Mutating a minibinder against a Clostridium helix-turn-helix domain protein

The target is a helix-turn-helix domain protein from Clostridium, possibly a single domain of it: MDAFKILFKLKKKRIEKCKTQKDVARISGISQSHISEVENGLESPTLRTVEQIANSLKVNPLELLEIVN

The starting design is a minibinder of 79 residues: MTNEERIEFIALAYASGLRLKVDKEELEELIKKADGSYEEFELELDGEEYPAIKYVTKDGKKFVFYIDKDGELRARILN

Structure prediction before any mutation:
């Protein structure tokens, strides 16, 4: 039986790129509070917001998703 | 991101429980403009049928999108 999960790993990727939430906010134009809410699963982002955050980290948004078996 | 990559991201996000603020019309426009193919069909779940769209990427990845009974966009990833 093949079972897997896909996880949204914004915080992990941000830390790997050595960026604070404040850094991402400054670069992306998204408020720091919204970034925190998105990272913690408290707020649903638009696709545009996800693209802006990913761009601030210089990654493709697909890199924010991890497959876990 | 290409339109195909956007479609893939939406499918994976909805499959993983990350809910995006994406309306149905926005998704349909992406699918119509993307380089892959799509097919409209009736998805049967628990004895009910839902209008659905299957999108197939150029490299053969397959995603199904539908609106559930509660009005929520859902996605399934096919083999």
């Amino acid at each position: 039986m093949d079972a897997f999960k896909i996880l949204f790993k914004l915080k992990k990727k941000r830390i790997e790129k050595c960026k604070t939430q404040k850094d991402v906010a400054r670069i992306s134009g998204i408020s720091q509070s919204h970034i925190s809410e998105v990272e913690n699963g408290l707020e649903s982002p638009t696709l545009r917001t996800v693209e802006q955050i990913a761009n601030s980290l210089k990654v493709n948004p697909l890199e924010l998703l991890e497959i876990v078996n | 991101m290409t339109n195909e990559e956007r479609i893939e991201f939406i499918a994976l996000a909805y499959a993983s429980g990350l809910r995006l603020k994406v309306d149905k019309e926005e998704l349909e426009e992406l699918i119509k403009k993307a380089d892959g193919s799509y097919e409209e069909f009736e998805l049967e779940l628990d004895g009910e049928e839902y209008p659905a769209i299957k999108y197939v990427t150029k490299d053969g990845k397959k995603f199904v999108f539908y609106i559930d009974k509660d009005g929520e966009l859902r996605a399934r990833i096919l083999n």

The site combines a hydrophobic patch with a neighbouring loop. The target's helices supply Leu47, Val50, Pro61 and Leu62, with the acidic Glu51 alongside, and its strands add Ile6, Phe8 and Leu65. The binder lays its first helix across this patch, while its residues 18 to 21 form a loop that meets target Phe8 and the target loop around Pro45.

All structures and outcomes here are computed rather than measured, with each change in binding reflecting how a model rates the variant's predicted interface. Each variant is made from the best design so far, called the reference, and compared with it.

1. Ala13Gly removes a methyl group in the binder's first helix that only grazes target Leu65. The predicted effect is positive, and this variant becomes the reference. Glycine keeps the same marginal contact, so the contacts do not explain the gain.

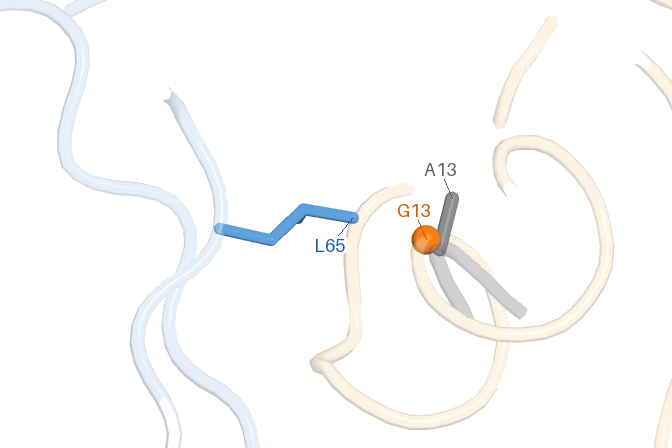
Ala13Gly beside target Leu65, with the old side chain in gray, the new one in orange and the target's residues in blue. The close-ups each come from a single predicted structure, whose polar contacts are dashed; the discussion ignores those that don't recur across predictions.

2. Phe9Val/Leu12Met changes two binder helix residues: Phe9 rests against target Leu47, Val50, Pro61, Leu62 and Leu65, and Leu12 against target Ile6 and Leu65. The variant is predicted to bind far worse and cannot be placed reliably on the target. Valine probably leaves much of the ring's space empty, although the two mutations cannot be judged separately.

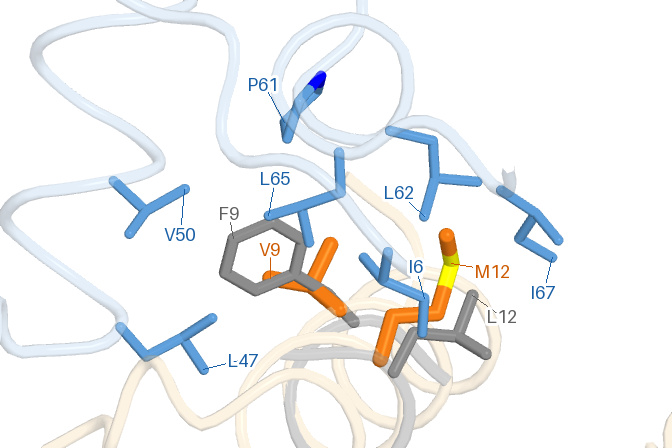
Phe9Val/Leu12Met with target residues including Ile6, Leu47, Val50, Leu62 and Leu65.

3. Ile10Ala/Ala15Leu alters binder residues that lightly touch target Leu47 and Ile6, respectively. The predicted effect is negative. Leu15 now packs against target Ile6, but Ala10 has no stable partner, and binder Glu8 and Lys21 lose their packing with target Leu62 and Pro45, respectively. The new hydrophobic contact may be too little to offset these losses.

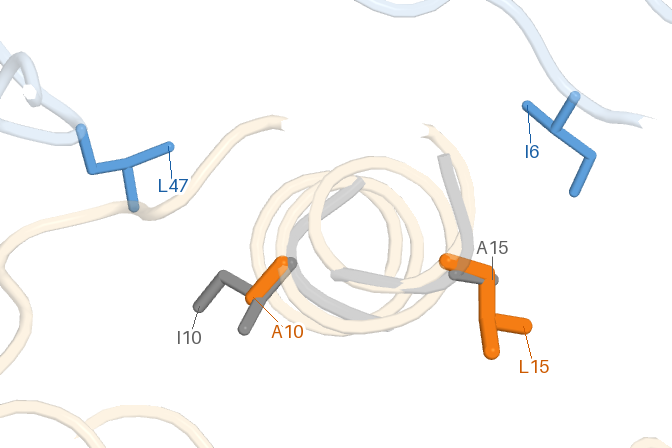
Ile10Ala/Ala15Leu with target Ile6 and Leu47.

4. Leu18Arg puts a charge in the binder loop, where leucine lies against target Phe8 and Pro45. Predicted binding is much worse, and no dependable arrangement of the complex emerges. A likely reason is that these nonpolar rings offer a charged group little compensation for the water it must shed.

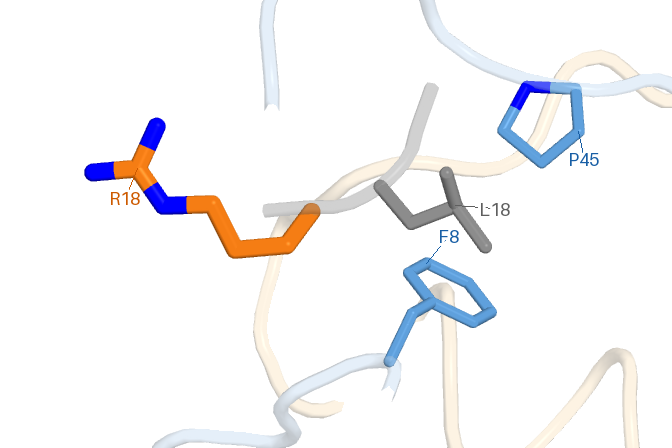
Leu18Arg beside target Phe8 and Pro45.

5. Leu20Phe replaces the binder loop leucine that sits on target Pro45. The predicted effect is strongly negative, with the binder's position left uncertain. Because phenylalanine is also hydrophobic, the trouble may lie in its larger, flatter shape.

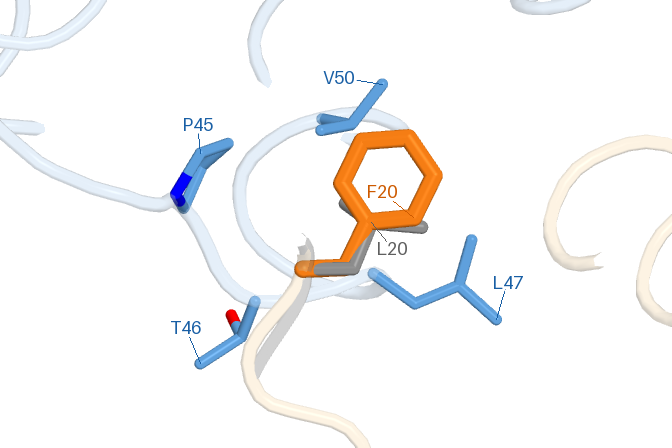
Leu20Phe with target Pro45, Thr46, Leu47 and Val50.

6. Glu8Ile swaps a binder helix glutamate, which leans on target Leu62, for a hydrophobic residue. Predicted binding is essentially unchanged, and the reference keeps Glu8. Isoleucine only brushes Leu62, suggesting that it is poorly placed to exploit this nonpolar neighbour.

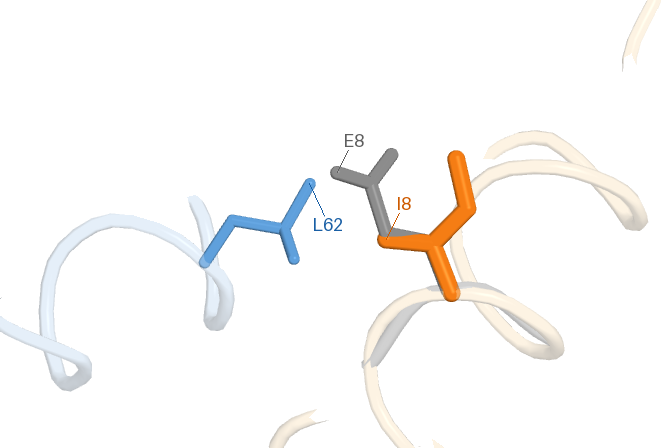
Glu8Ile next to target Leu62.

7. Leu20Trp brings the largest aromatic side chain to the binder's contact with target Pro45. This variant is predicted to bind far worse, and its placement is unreliable. Together with the phenylalanine result, this suggests that the space beside the target loop does not accommodate a bulky ring.

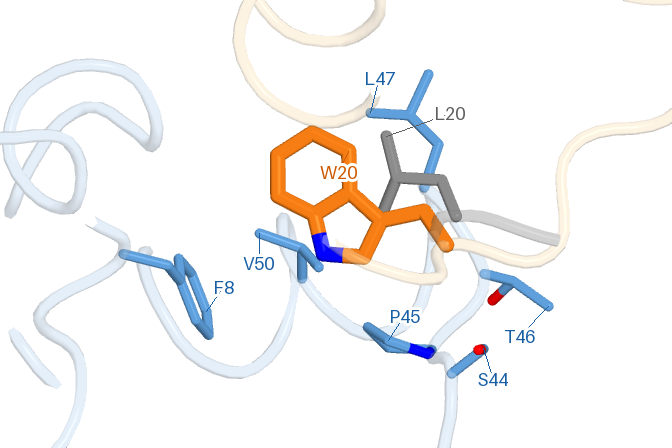
Leu20Trp laid onto the reference pose, with target Phe8, Ser44 to Leu47, and Val50.

8. Ser16Tyr enlarges a binder helix residue that contacts target Ile6 and Leu7. The variant is predicted to bind worse. Tyr16 reaches target Phe4, Lys5, Ile6 and Ile67 and forms a backbone hydrogen bond with Ile6, while binder Arg6 and Ile10 also gain contacts. However, binder Leu12 loses its packing with target Ile6, as do binder Leu18 and Lys21 with target Pro45. Making room for the ring may shift the binder into a poorer overall fit.

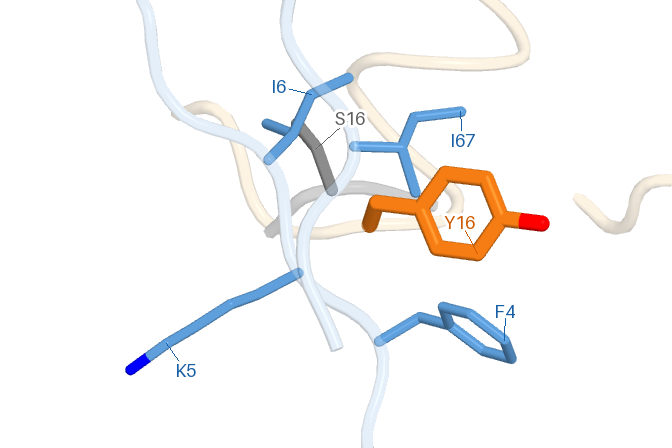
Ser16Tyr with target Phe4, Lys5, Ile6 and Ile67, the old binder laid onto the new pose.

9. Gly13Met adds a long, flexible side chain where the binder just skims target Leu65. The predicted effect is positive, and Met13 is carried forward. It touches target Phe8 and Leu65 only lightly. Elsewhere, binder Glu5 gains a hydrogen bond to target Asn60, while binder Ser16, Leu18 and Arg19 give up interactions with target Leu7, Pro45 and Ser44, respectively. The benefit may come from a resettling of the interface, since the local contacts hardly explain it.

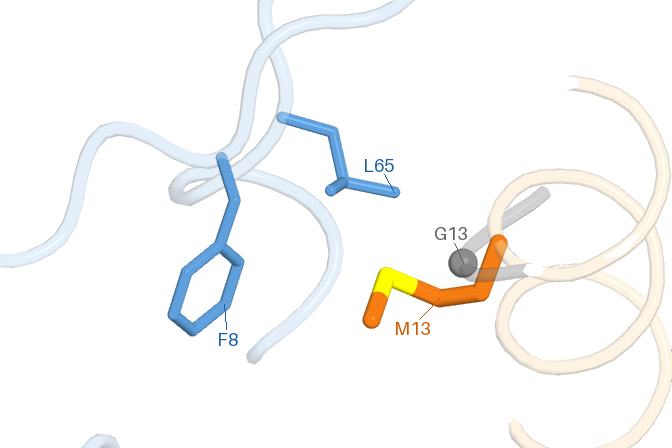
Gly13Met with target Phe8 and Leu65.

10. Tyr14Lys/Arg19Lys changes binder Tyr14, which has no consistent target contact, and binder Arg19, which grazes target Ser44 and Pro45. The variant is predicted to bind better, and both mutations join the reference. Lys14 also lacks a steady partner, but Lys19 packs against target Gly41 and Ser44 and donates a hydrogen bond to the Gly41 backbone. Binder Met13 also settles onto target Phe8. The lysine's hold on the loop is a plausible cause, but neither mutation is tested alone.

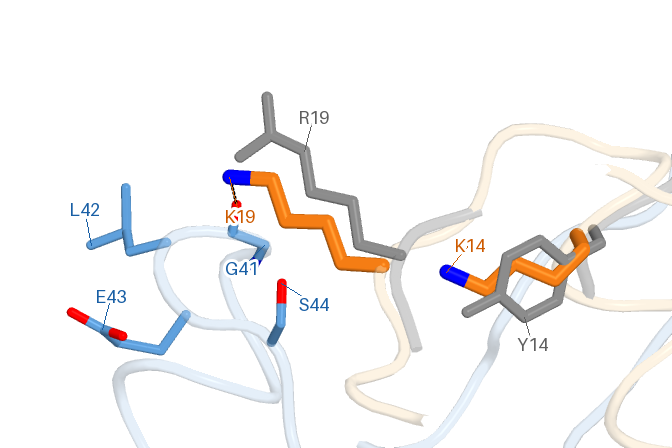
Tyr14Lys/Arg19Lys with target Gly41, Leu42, Glu43 and Ser44.

11. Arg6Gln/Leu18Lys replaces binder Arg6, which lies along target Leu47 and forms a salt bridge with target Glu51, and binder Leu18, now against target Ile6 and Phe8. The predicted effect is large and negative. Gln6 keeps the Leu47 contact without the salt bridge, Lys18 scarcely reaches Ile6, and binder Lys19 lets go of target Gly41. Both the lost charge pair and the lost hydrophobic packing could contribute.

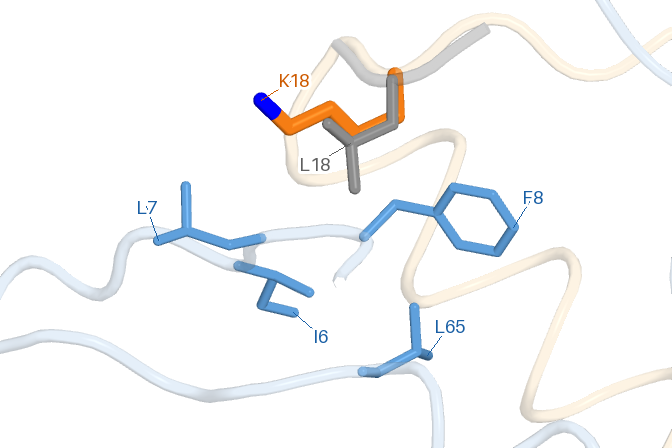
Leu18Lys with target Ile6, Leu7, Phe8 and Leu65.

12. Lys21Arg changes a binder loop residue that contacts target Ser44 and Thr46 and shares a backbone hydrogen bond with target Pro45. The predicted effect is neutral, so Lys21 stays. Arginine reproduces these contacts, as one might expect when the hydrogen bond uses the main chain and both side chains are long and basic.

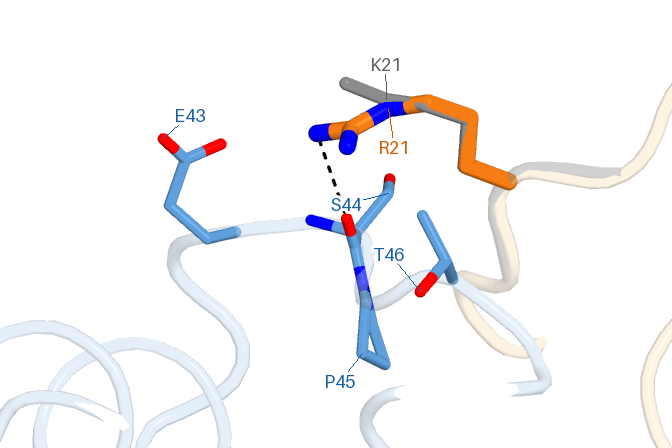
Lys21Arg alongside target Glu43, Ser44, Pro45 and Thr46.

13. Arg6His changes only the binder arginine that meets target Leu47 and pairs with target Glu51. The variant is predicted to bind much worse. Histidine still contacts Leu47, but the salt bridge disappears, along with the packing of binder Met1 against Glu51. Being shorter and mostly uncharged, histidine is probably a poor partner for the carboxylate.

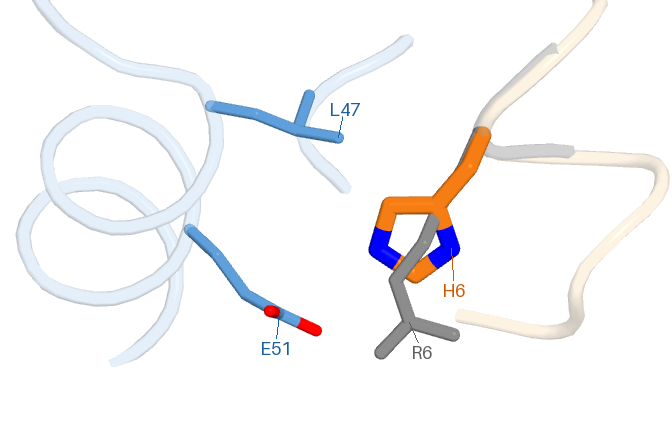
Arg6His with target Leu47 and Glu51.

14. Phe9Leu/Met13Tyr alters binder Phe9, set among target Leu47, Val50, Pro61, Leu62 and Leu65, and binder Met13, which rests on target Phe8. Predicted binding is far worse. Leu9 misses Val50 and Leu65, although Tyr13 covers Phe8 and Leu65. Binder Glu5 and Lys19 also lose their hydrogen bonds to the target. An underfilled patch at position 9 is a reasonable explanation, but the tyrosine may share the blame.

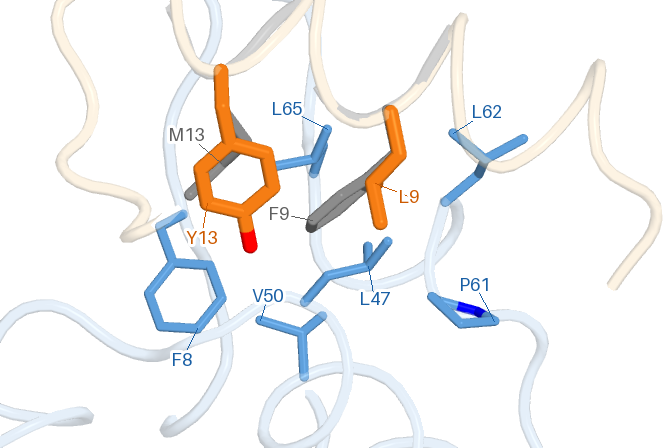
Phe9Leu/Met13Tyr with target Phe8, Leu47, Val50, Pro61, Leu62 and Leu65.

15. Phe9Ile, on its own, replaces the binder ring spanning that same hydrophobic patch. The predicted effect is strongly negative. Isoleucine retains target Leu47, Pro61 and Leu62 but falls short of Val50 and Leu65, and binder Glu5 loses target Asn60 and Leu62. New packing by binder Ile10, Met13 and Ser16 does not compensate. As the valine and leucine variants also suggest, this patch seems to need phenylalanine's reach.

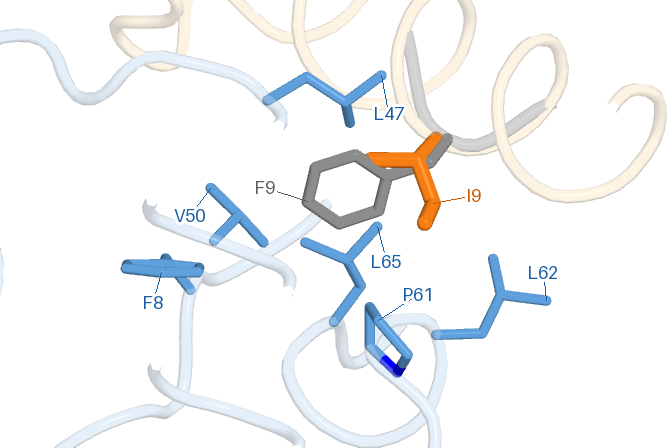
Phe9Ile among target Phe8, Leu47, Val50, Pro61, Leu62 and Leu65.

16. Leu20Lys introduces a flexible, charged side chain where the binder's leucine meets target Pro45. The variant is predicted to bind far worse, with no trustworthy pose to inspect. Lysine avoids the bulk of a ring, but its charge is probably ill suited to this nonpolar contact.

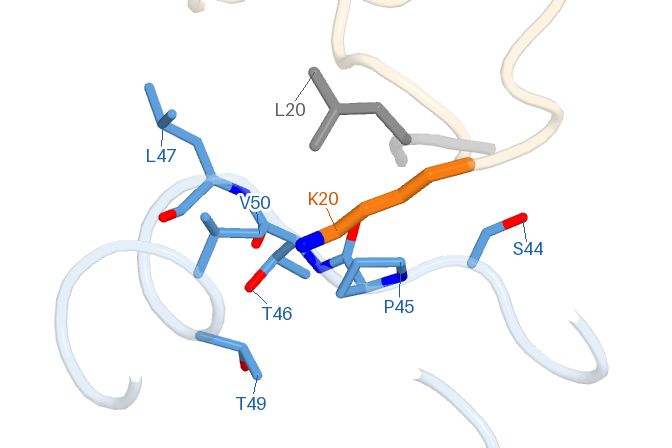
Leu20Lys laid onto the reference pose, with target Ser44 to Leu47, Thr49 and Val50.

17. Met13Ile puts a branched side chain in place of the binder methionine lying on target Phe8. The predicted effect is negative. Isoleucine loses Phe8 and only brushes target Leu65, while binder Lys19 stops packing against target Gly41. Methionine's length may help in this reference, though reach alone cannot explain why glycine outperforms alanine here.

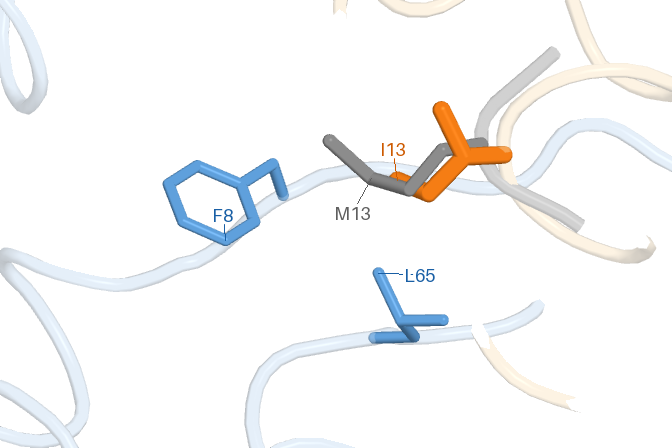
Met13Ile beside target Phe8 and Leu65.

18. Leu20Asn exchanges the binder leucine on target Pro45 for a polar residue of similar size. Predicted binding is much worse, and the complex has no well-defined arrangement. Taken with the other substitutions here, this suggests that the position needs both leucine's shape and its hydrophobicity.

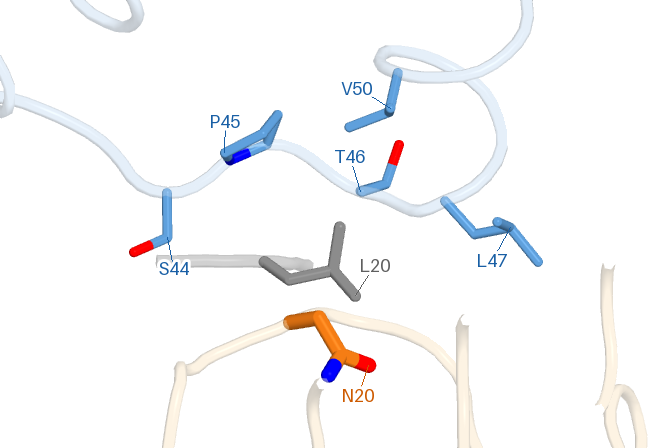
Leu20Asn with target Ser44, Pro45, Thr46, Leu47 and Val50.

The best design is variant 10, which carries Ala13Met/Tyr14Lys/Arg19Lys relative to the start. It is predicted to bind far better than the starting design, and its interface is modelled with confidence.

Its sequence is: MTNEERIEFIALMKASGLKLKVDKEELEELIKKADGSYEEFELELDGEEYPAIKYVTKDGKKFVFYIDKDGELRARILN

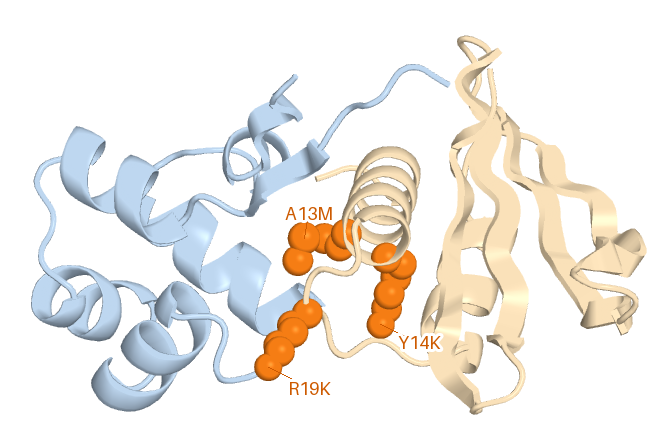
The whole final complex, with the target in pale blue, the binder in pale orange and the side chains of Ala13Met/Tyr14Lys/Arg19Lys as orange spheres.

Against this target, the predictions favor a binder helix with phenylalanine at position 9, spanning target Leu47, Val50, Pro61, Leu62 and Leu65, and arginine at position 6, pairing with target Glu51. A flexible methionine at position 13, resting on target Phe8, fares best of the residues tried there. Binder Leu12 extends the hydrophobic contact to target Ile6 and Leu65, though its contribution is never isolated.

In the binder loop, the predictions favor leucine at position 18, against target Ile6 and Phe8, and at position 20, against target Pro45. Lysine at 19, introduced together with lysine at 14, reaches the backbone of target Gly41. Binder position 21 accepts lysine or arginine while keeping its backbone hydrogen bond, and position 8 in the helix tolerates glutamate or isoleucine.

The binder changes they disfavor are smaller aliphatic residues at 9, loss of the salt bridge at 6, positive charge at 18, and aromatic, charged or polar replacements at 20. Isoleucine at 13 and tyrosine at 16 carry milder predicted costs, and the tyrosine shows that adding contacts need not improve the interface as a whole.